Minibinder variants against a STAS/SEC14 domain-containing protein

The target was a STAS/SEC14 domain-containing protein from a Verrucomicrobiota bacterium.

Target sequence: MEILPDIQFHEDLHLIVWKPRGILDEAAVNKILADLVRREATAAKPFNRFCDLSAVESFHLTFKYVFHLALHRRLSYAGREPVKSAFYVTHPEAAHIVKIHALLTDFSPLDVKMFEERKAAAKWLGVPVESLTMP

Starting binder: NDDDEELDELLKERFKDDEEFEEFLDFALKDAKKRLKALAERAAKSKSPKQKISLKREIKFIKKVFKKLEKLAK

All structures and outcomes were computational predictions, and none was confirmed by experiment.

1. The first variant applied p.Leu7Ile/p.Ser54Lys to the starting binder. Leu7, in helix 1, had grazed target Leu103, while Ser54, in helix 3, had touched target Ala78 and hydrogen-bonded to the backbone of target Gly79. The variant scored below the start, which remained the incumbent. It could not be placed reliably on the target, so neither edit could be singled out.

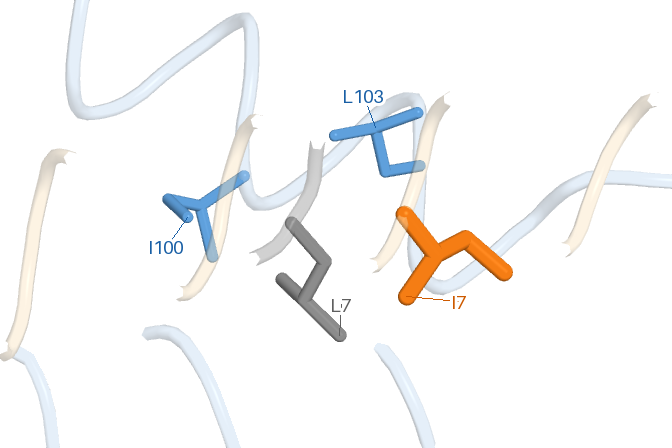
Binder p.Leu7Ile is overlaid on the earlier pose near target Ile100 and Leu103, with the old side chain gray, the new one orange and target residues blue. Here and below, any dashes link polar atoms that lie close in one sampled model; the text counts only contacts that most of the models share.

2. In helix 2, p.Arg42Ile replaced an arginine that only brushed target Leu75. The variant was predicted to bind worse and was dropped. Its placement was uncertain, though a short, branched side chain may have lacked arginine's reach.

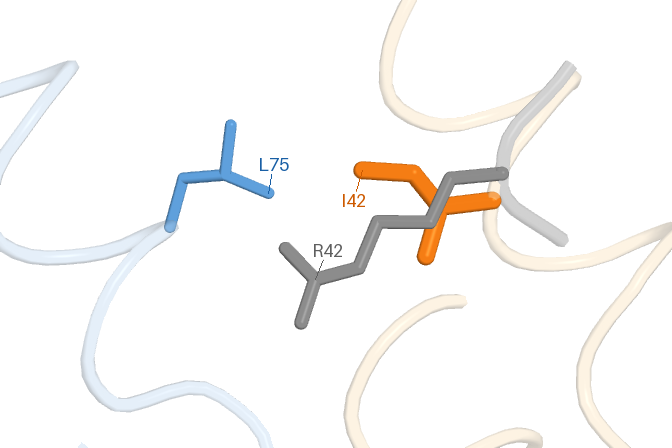
Binder p.Arg42Ile is shown near target Leu75.

3. The pair p.Phe15Tyr/p.Val65Leu changed a loop residue resting on target Phe63 and a helix 3 residue against target Phe67. It was predicted to bind better and became the incumbent. Tyr15 kept the loop contact, Leu65 reached target Leu71 and Leu104 as well as Phe67, and binder Leu10 gained target His96. The longer leucine plausibly filled hydrophobic space, although its effect was not isolated.

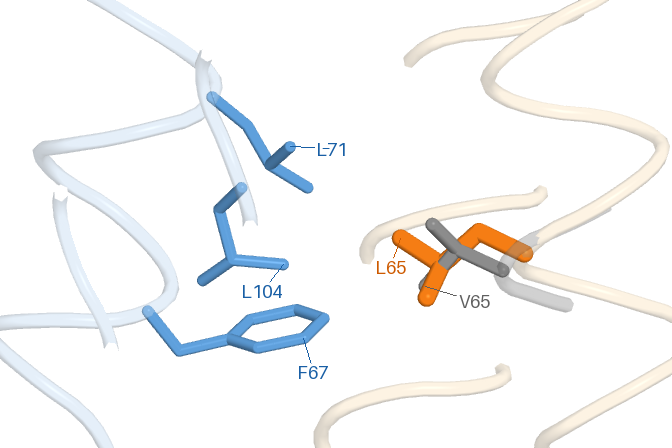
Binder p.Val65Leu is shown with target Phe67, Leu71 and Leu104.

4. Next came p.Leu11Val/p.Leu65Phe. Leu11, in helix 1, had lain against target Phe63, and Leu65 against target Phe67, Leu71 and Leu104. The variant scored far below the incumbent and yielded no dependable pose. Shortening one leucine may have left a gap, or enlarging the other may have caused crowding.

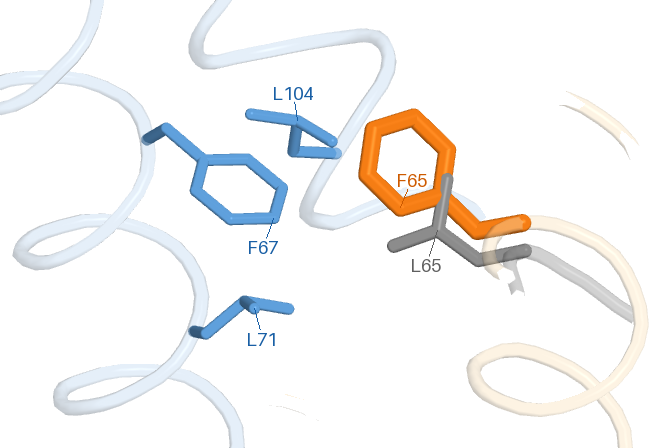
Binder p.Leu65Phe is shown with target Phe67, Leu71 and Leu104.

5. The edit p.Leu11Pro again altered the leucine on target Phe63. Binding was predicted to be weaker, so leucine stayed. The new contacts were unresolved, but proline lacks a backbone hydrogen-bond donor and probably disturbed helix 1.

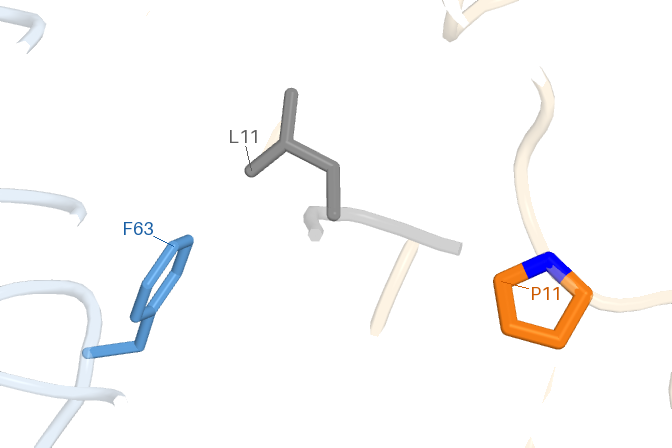
Binder p.Leu11Pro is overlaid on the earlier pose beside target Phe63.

6. With p.Arg14Lys/p.Leu39Trp, the changes fell on a helix 1 contact with target Phe63 and a helix 2 contact with target Leu75. The variant was predicted to bind far worse and was discarded. No reliable complex emerged. Tryptophan may have been too bulky, but the lysine could also have contributed.

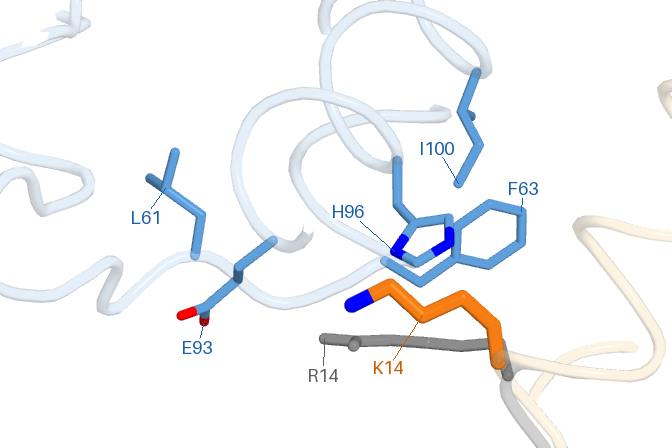
Binder p.Arg14Lys is shown near target Phe63, Glu93, His96 and Ile100.

7. The next variant carried p.Arg35Ser/p.Ile62Phe. Arg35, in helix 2, had hydrogen-bonded to the side chain and backbone of target His68 and touched target Leu71, His72 and Leu75. Ile62, in helix 3, had met target Leu71. The variant scored above the incumbent and replaced it. Ser35 retained only target Leu75, while Phe62 covered target Leu71 and Arg74. Elsewhere, binder Leu7, Leu10 and Phe27 gained target Leu104, Phe63 and His68, respectively, though Leu10 and Tyr15 also lost contacts. The broader ring and the repacking may together have outweighed the lost hydrogen bonds.

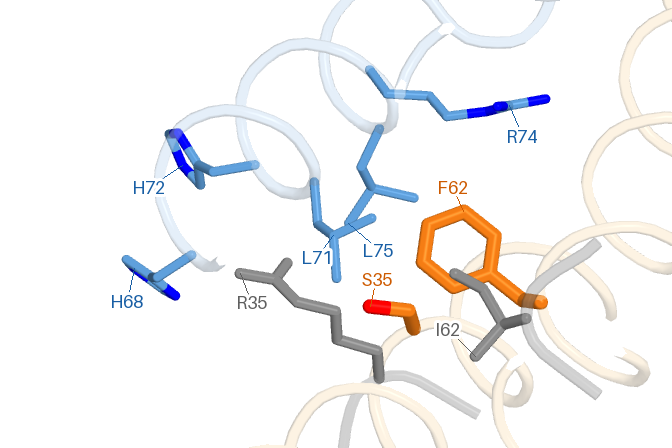
Binder p.Arg35Ser/p.Ile62Phe is shown with target His68, Leu71, His72, Arg74 and Leu75.

8. In helix 2, p.Asp31Ile replaced an aspartate that by then scarcely reached target His68. The variant was predicted to bind more tightly and was carried forward. Ile31 nestled against target His68 and Leu71. Binder Tyr15 regained target Phe63, and binder Arg42 traded a hydrogen bond to the target Ala78 backbone for packing on target Leu75. A nonpolar side chain likely suited this patch better than a poorly paired charge.

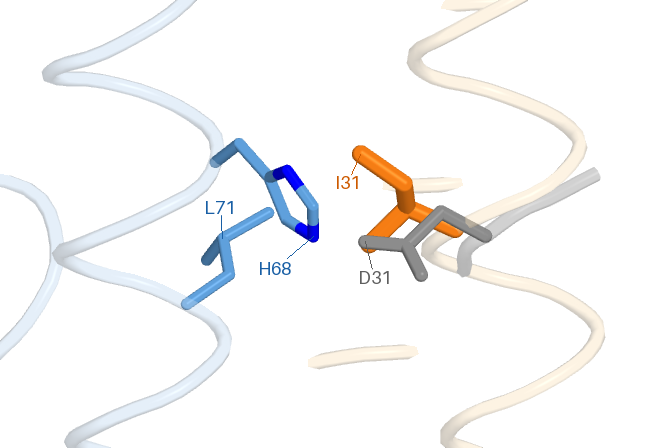
Binder p.Asp31Ile is shown with target His68 and Leu71.

9. The pair p.Leu7Val/p.Phe24Met altered the leucine on target Leu104 and a helix 2 ring spanning target Phe63, Lys64 and Phe67. It scored far below the incumbent. Val7 only skimmed target Leu103, Met24 missed target Phe67, and binder Leu11 and Tyr15 lost target Phe63. Thinner hydrophobic packing was the likely cause, with each edit's share unknown.

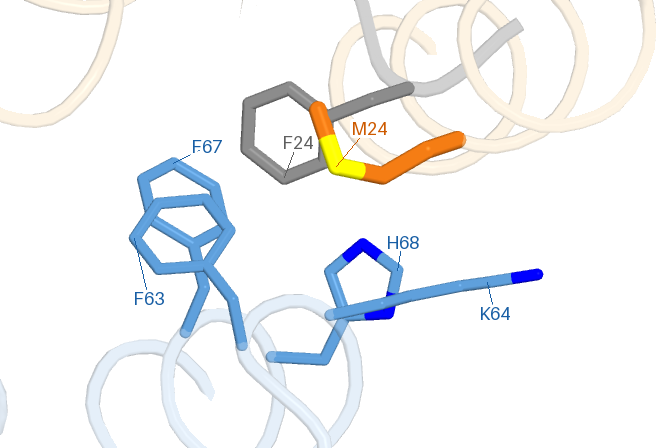
Binder p.Phe24Met is shown with target Phe63, Lys64, Phe67 and His68.

10. Early in helix 1, p.Asp3Arg reversed a charge that had touched target Leu103 and the similarly negative target Asp106. The variant scored about level with the incumbent, which was retained. Arg3 formed a salt bridge with target Asp106 but no longer touched target Leu103, so gain and loss may have cancelled.

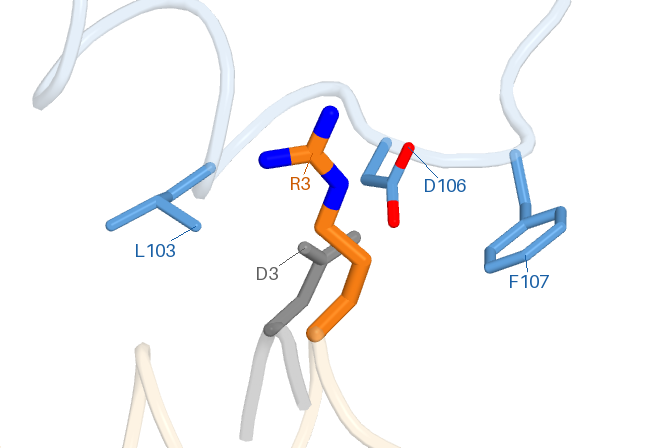
Binder p.Asp3Arg is shown with target Leu103, Asp106 and Phe107.

11. In p.Asp3Asn/p.Leu7Ala, the aspartate beside target Leu103 and Asp106 changed along with the leucine on target Leu104. The variant was predicted to bind more weakly and was set aside. Asn3 kept target Leu103 without the charge repulsion, but Ala7 made no lasting contact. Losing leucine's reach seemed the likelier cause.

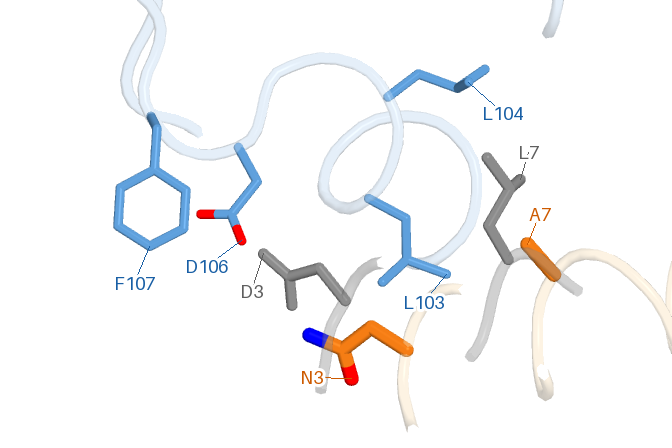
Binder p.Asp3Asn/p.Leu7Ala is shown with target Leu103, Leu104, Asp106 and Phe107.

12. The edits p.Leu7Ile/p.Arg14Ala changed helix 1 residues lying on target Leu104 and Phe63, respectively. Predicted to bind better, this variant became the incumbent. Ile7 touched target Leu103 and Leu104, and Ala14 still met target Phe63. Alanine perhaps preserved that contact without bringing a long, charged chain to a hydrophobic surface.

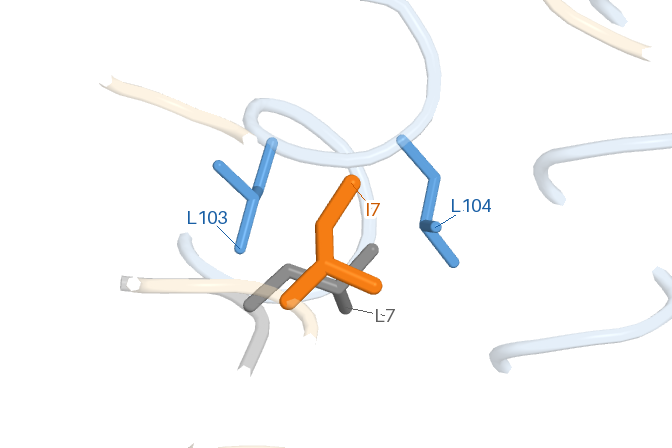
Binder p.Leu7Ile is shown with target Leu103 and Leu104.

13. The reversion p.Ile7Leu removed the isoleucine on target Leu103 and Leu104. It scored above the incumbent and was kept. Leu7 touched only target Leu103, so the contacts did not explain the gain, though leucine's greater preference for helices might. This variant differed from variant 8 only by p.Arg14Ala, which isolated that edit as favorable.

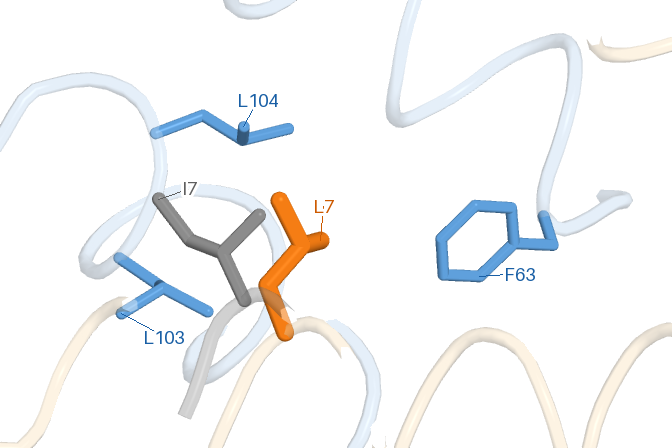
Binder p.Ile7Leu is shown with target Phe63, Leu103 and Leu104.

14. In helix 1, p.Glu6Tyr replaced a glutamate that had touched target Leu103 and formed a salt bridge with target Lys99. Predicted binding was far weaker, and glutamate stayed. Tyr6 lay against target Leu103 and Asp106, while binder Asp3 and Leu7 lost target Leu103. New contacts, including a hydrogen bond from binder Glu13 to target His96, apparently could not make up for the lost charge pair and packing.

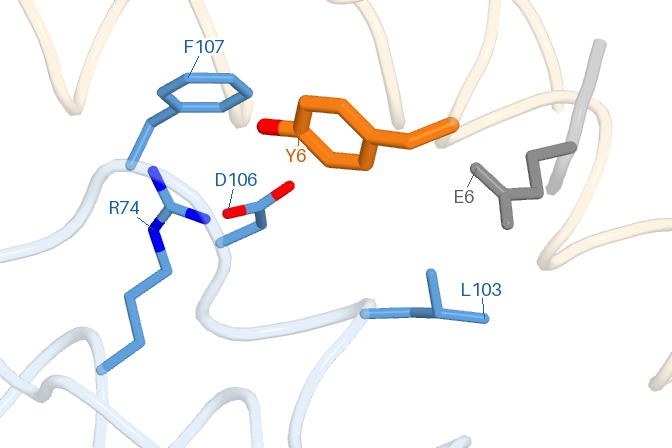
Binder p.Glu6Tyr is shown near target Arg74, Leu103, Asp106 and Phe107, with the old binder overlaid on the new pose.

15. The pair p.Leu39Ile/p.Gln51Arg changed the leucine on target Leu75 and a helix 3 glutamine hydrogen-bonded to the target Gly79 backbone. It scored far below the incumbent. Ile39 kept its contact, but Arg51 hardly reached target Gly79, binder Ser54 lost its own bond there, and binder Arg42 lost its packing with target Leu75. The missing backbone bonds probably mattered, although neither edit was tested alone.

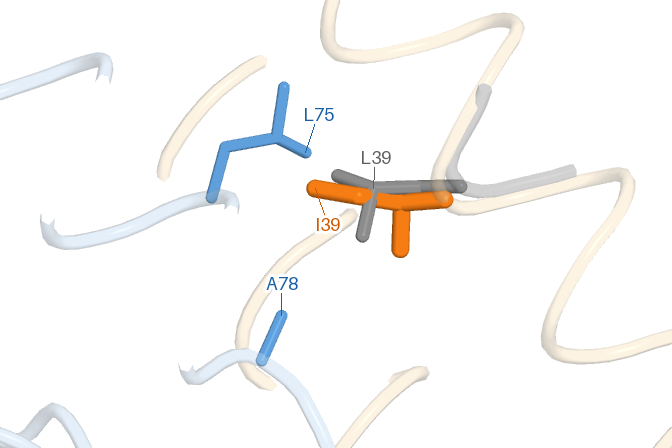
Binder p.Leu39Ile is shown with target Leu75 and Ala78.

16. The edit p.Glu13Gln neutralized a helix 1 residue in marginal contact with target His96. The variant was predicted to bind worse and was not kept. Gln13 had no stable partner, and binder Leu7 lost target Leu103. A weak attraction between glutamate and histidine may have helped, but the evidence was thin.

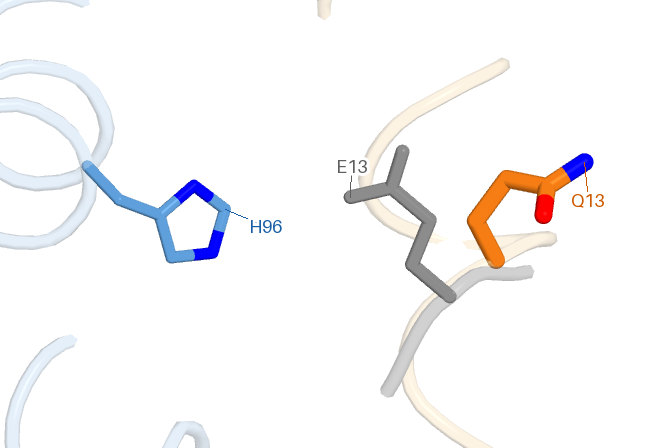
Binder p.Glu13Gln is shown near target His96.

17. With p.Asp3Ile, a nonpolar residue replaced the aspartate on target Leu103 and near target Asp106. Predicted binding was essentially unchanged, and the incumbent stood. Ile3 kept target Leu103 and removed the repulsion, while binder Leu7 lost that same contact, possibly offsetting any benefit.

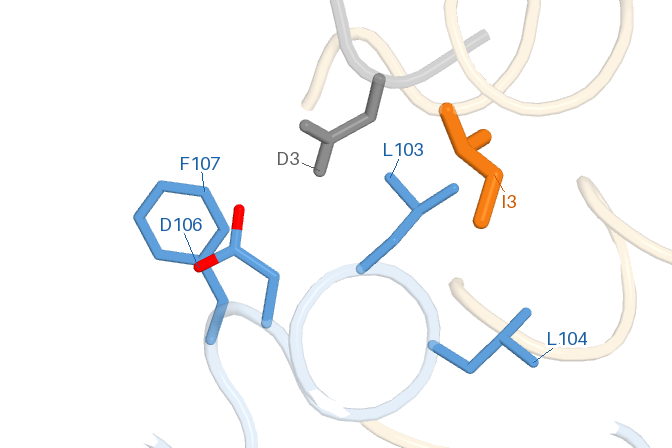
Binder p.Asp3Ile is shown with target Leu103, Leu104, Asp106 and Phe107.

The best design overall was variant 13, carrying p.Arg14Ala/p.Phe15Tyr/p.Asp31Ile/p.Arg35Ser/p.Ile62Phe/p.Val65Leu. It was predicted to bind far better than the start, with a confidently modelled interface.

Final binder: NDDDEELDELLKEAYKDDEEFEEFLDFALKIAKKSLKALAERAAKSKSPKQKISLKREIKFFKKLFKKLEKLAK

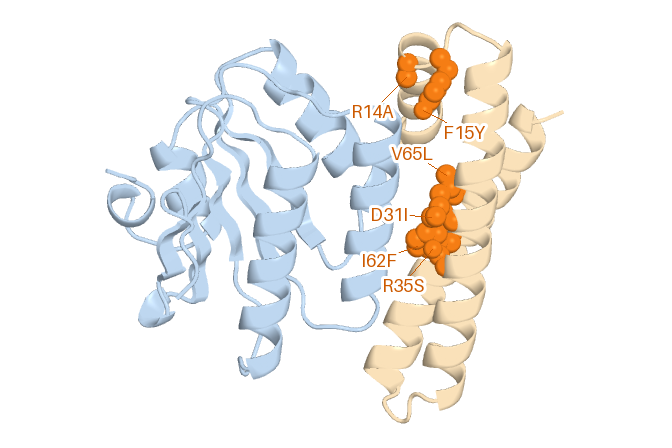
The final complex is shown with the target pale blue, the binder pale orange and side chains that differ from the start as orange spheres.

The predictions favored close hydrophobic cover of target Phe63, Phe67, Leu71, Leu75 and Leu103. On the binder, the clearest preferences were leucine at 7, a small alanine at 14 and a nonpolar isoleucine at 31. Paired edits gave less direct support to leucines at 11, 39 and 65, aromatic rings at 15, 24 and 62, and a small residue at 35.

Around that core, the predictions favored keeping binder Glu6 paired with target Lys99, binder Glu13 near target His96, binder Arg42 beside target Leu75, and binder Gln51 and Ser54 bonded to the target Gly79 backbone. Binder Glu58 formed a salt bridge with target Arg74 but was never varied, and binder position 3 tolerated either charge or a nonpolar side chain. The modelled results argued against proline in helix 1, shortening the interface leucines and giving up the polar anchors at 6 and 51, and, less certainly, against large rings at 39 or 65.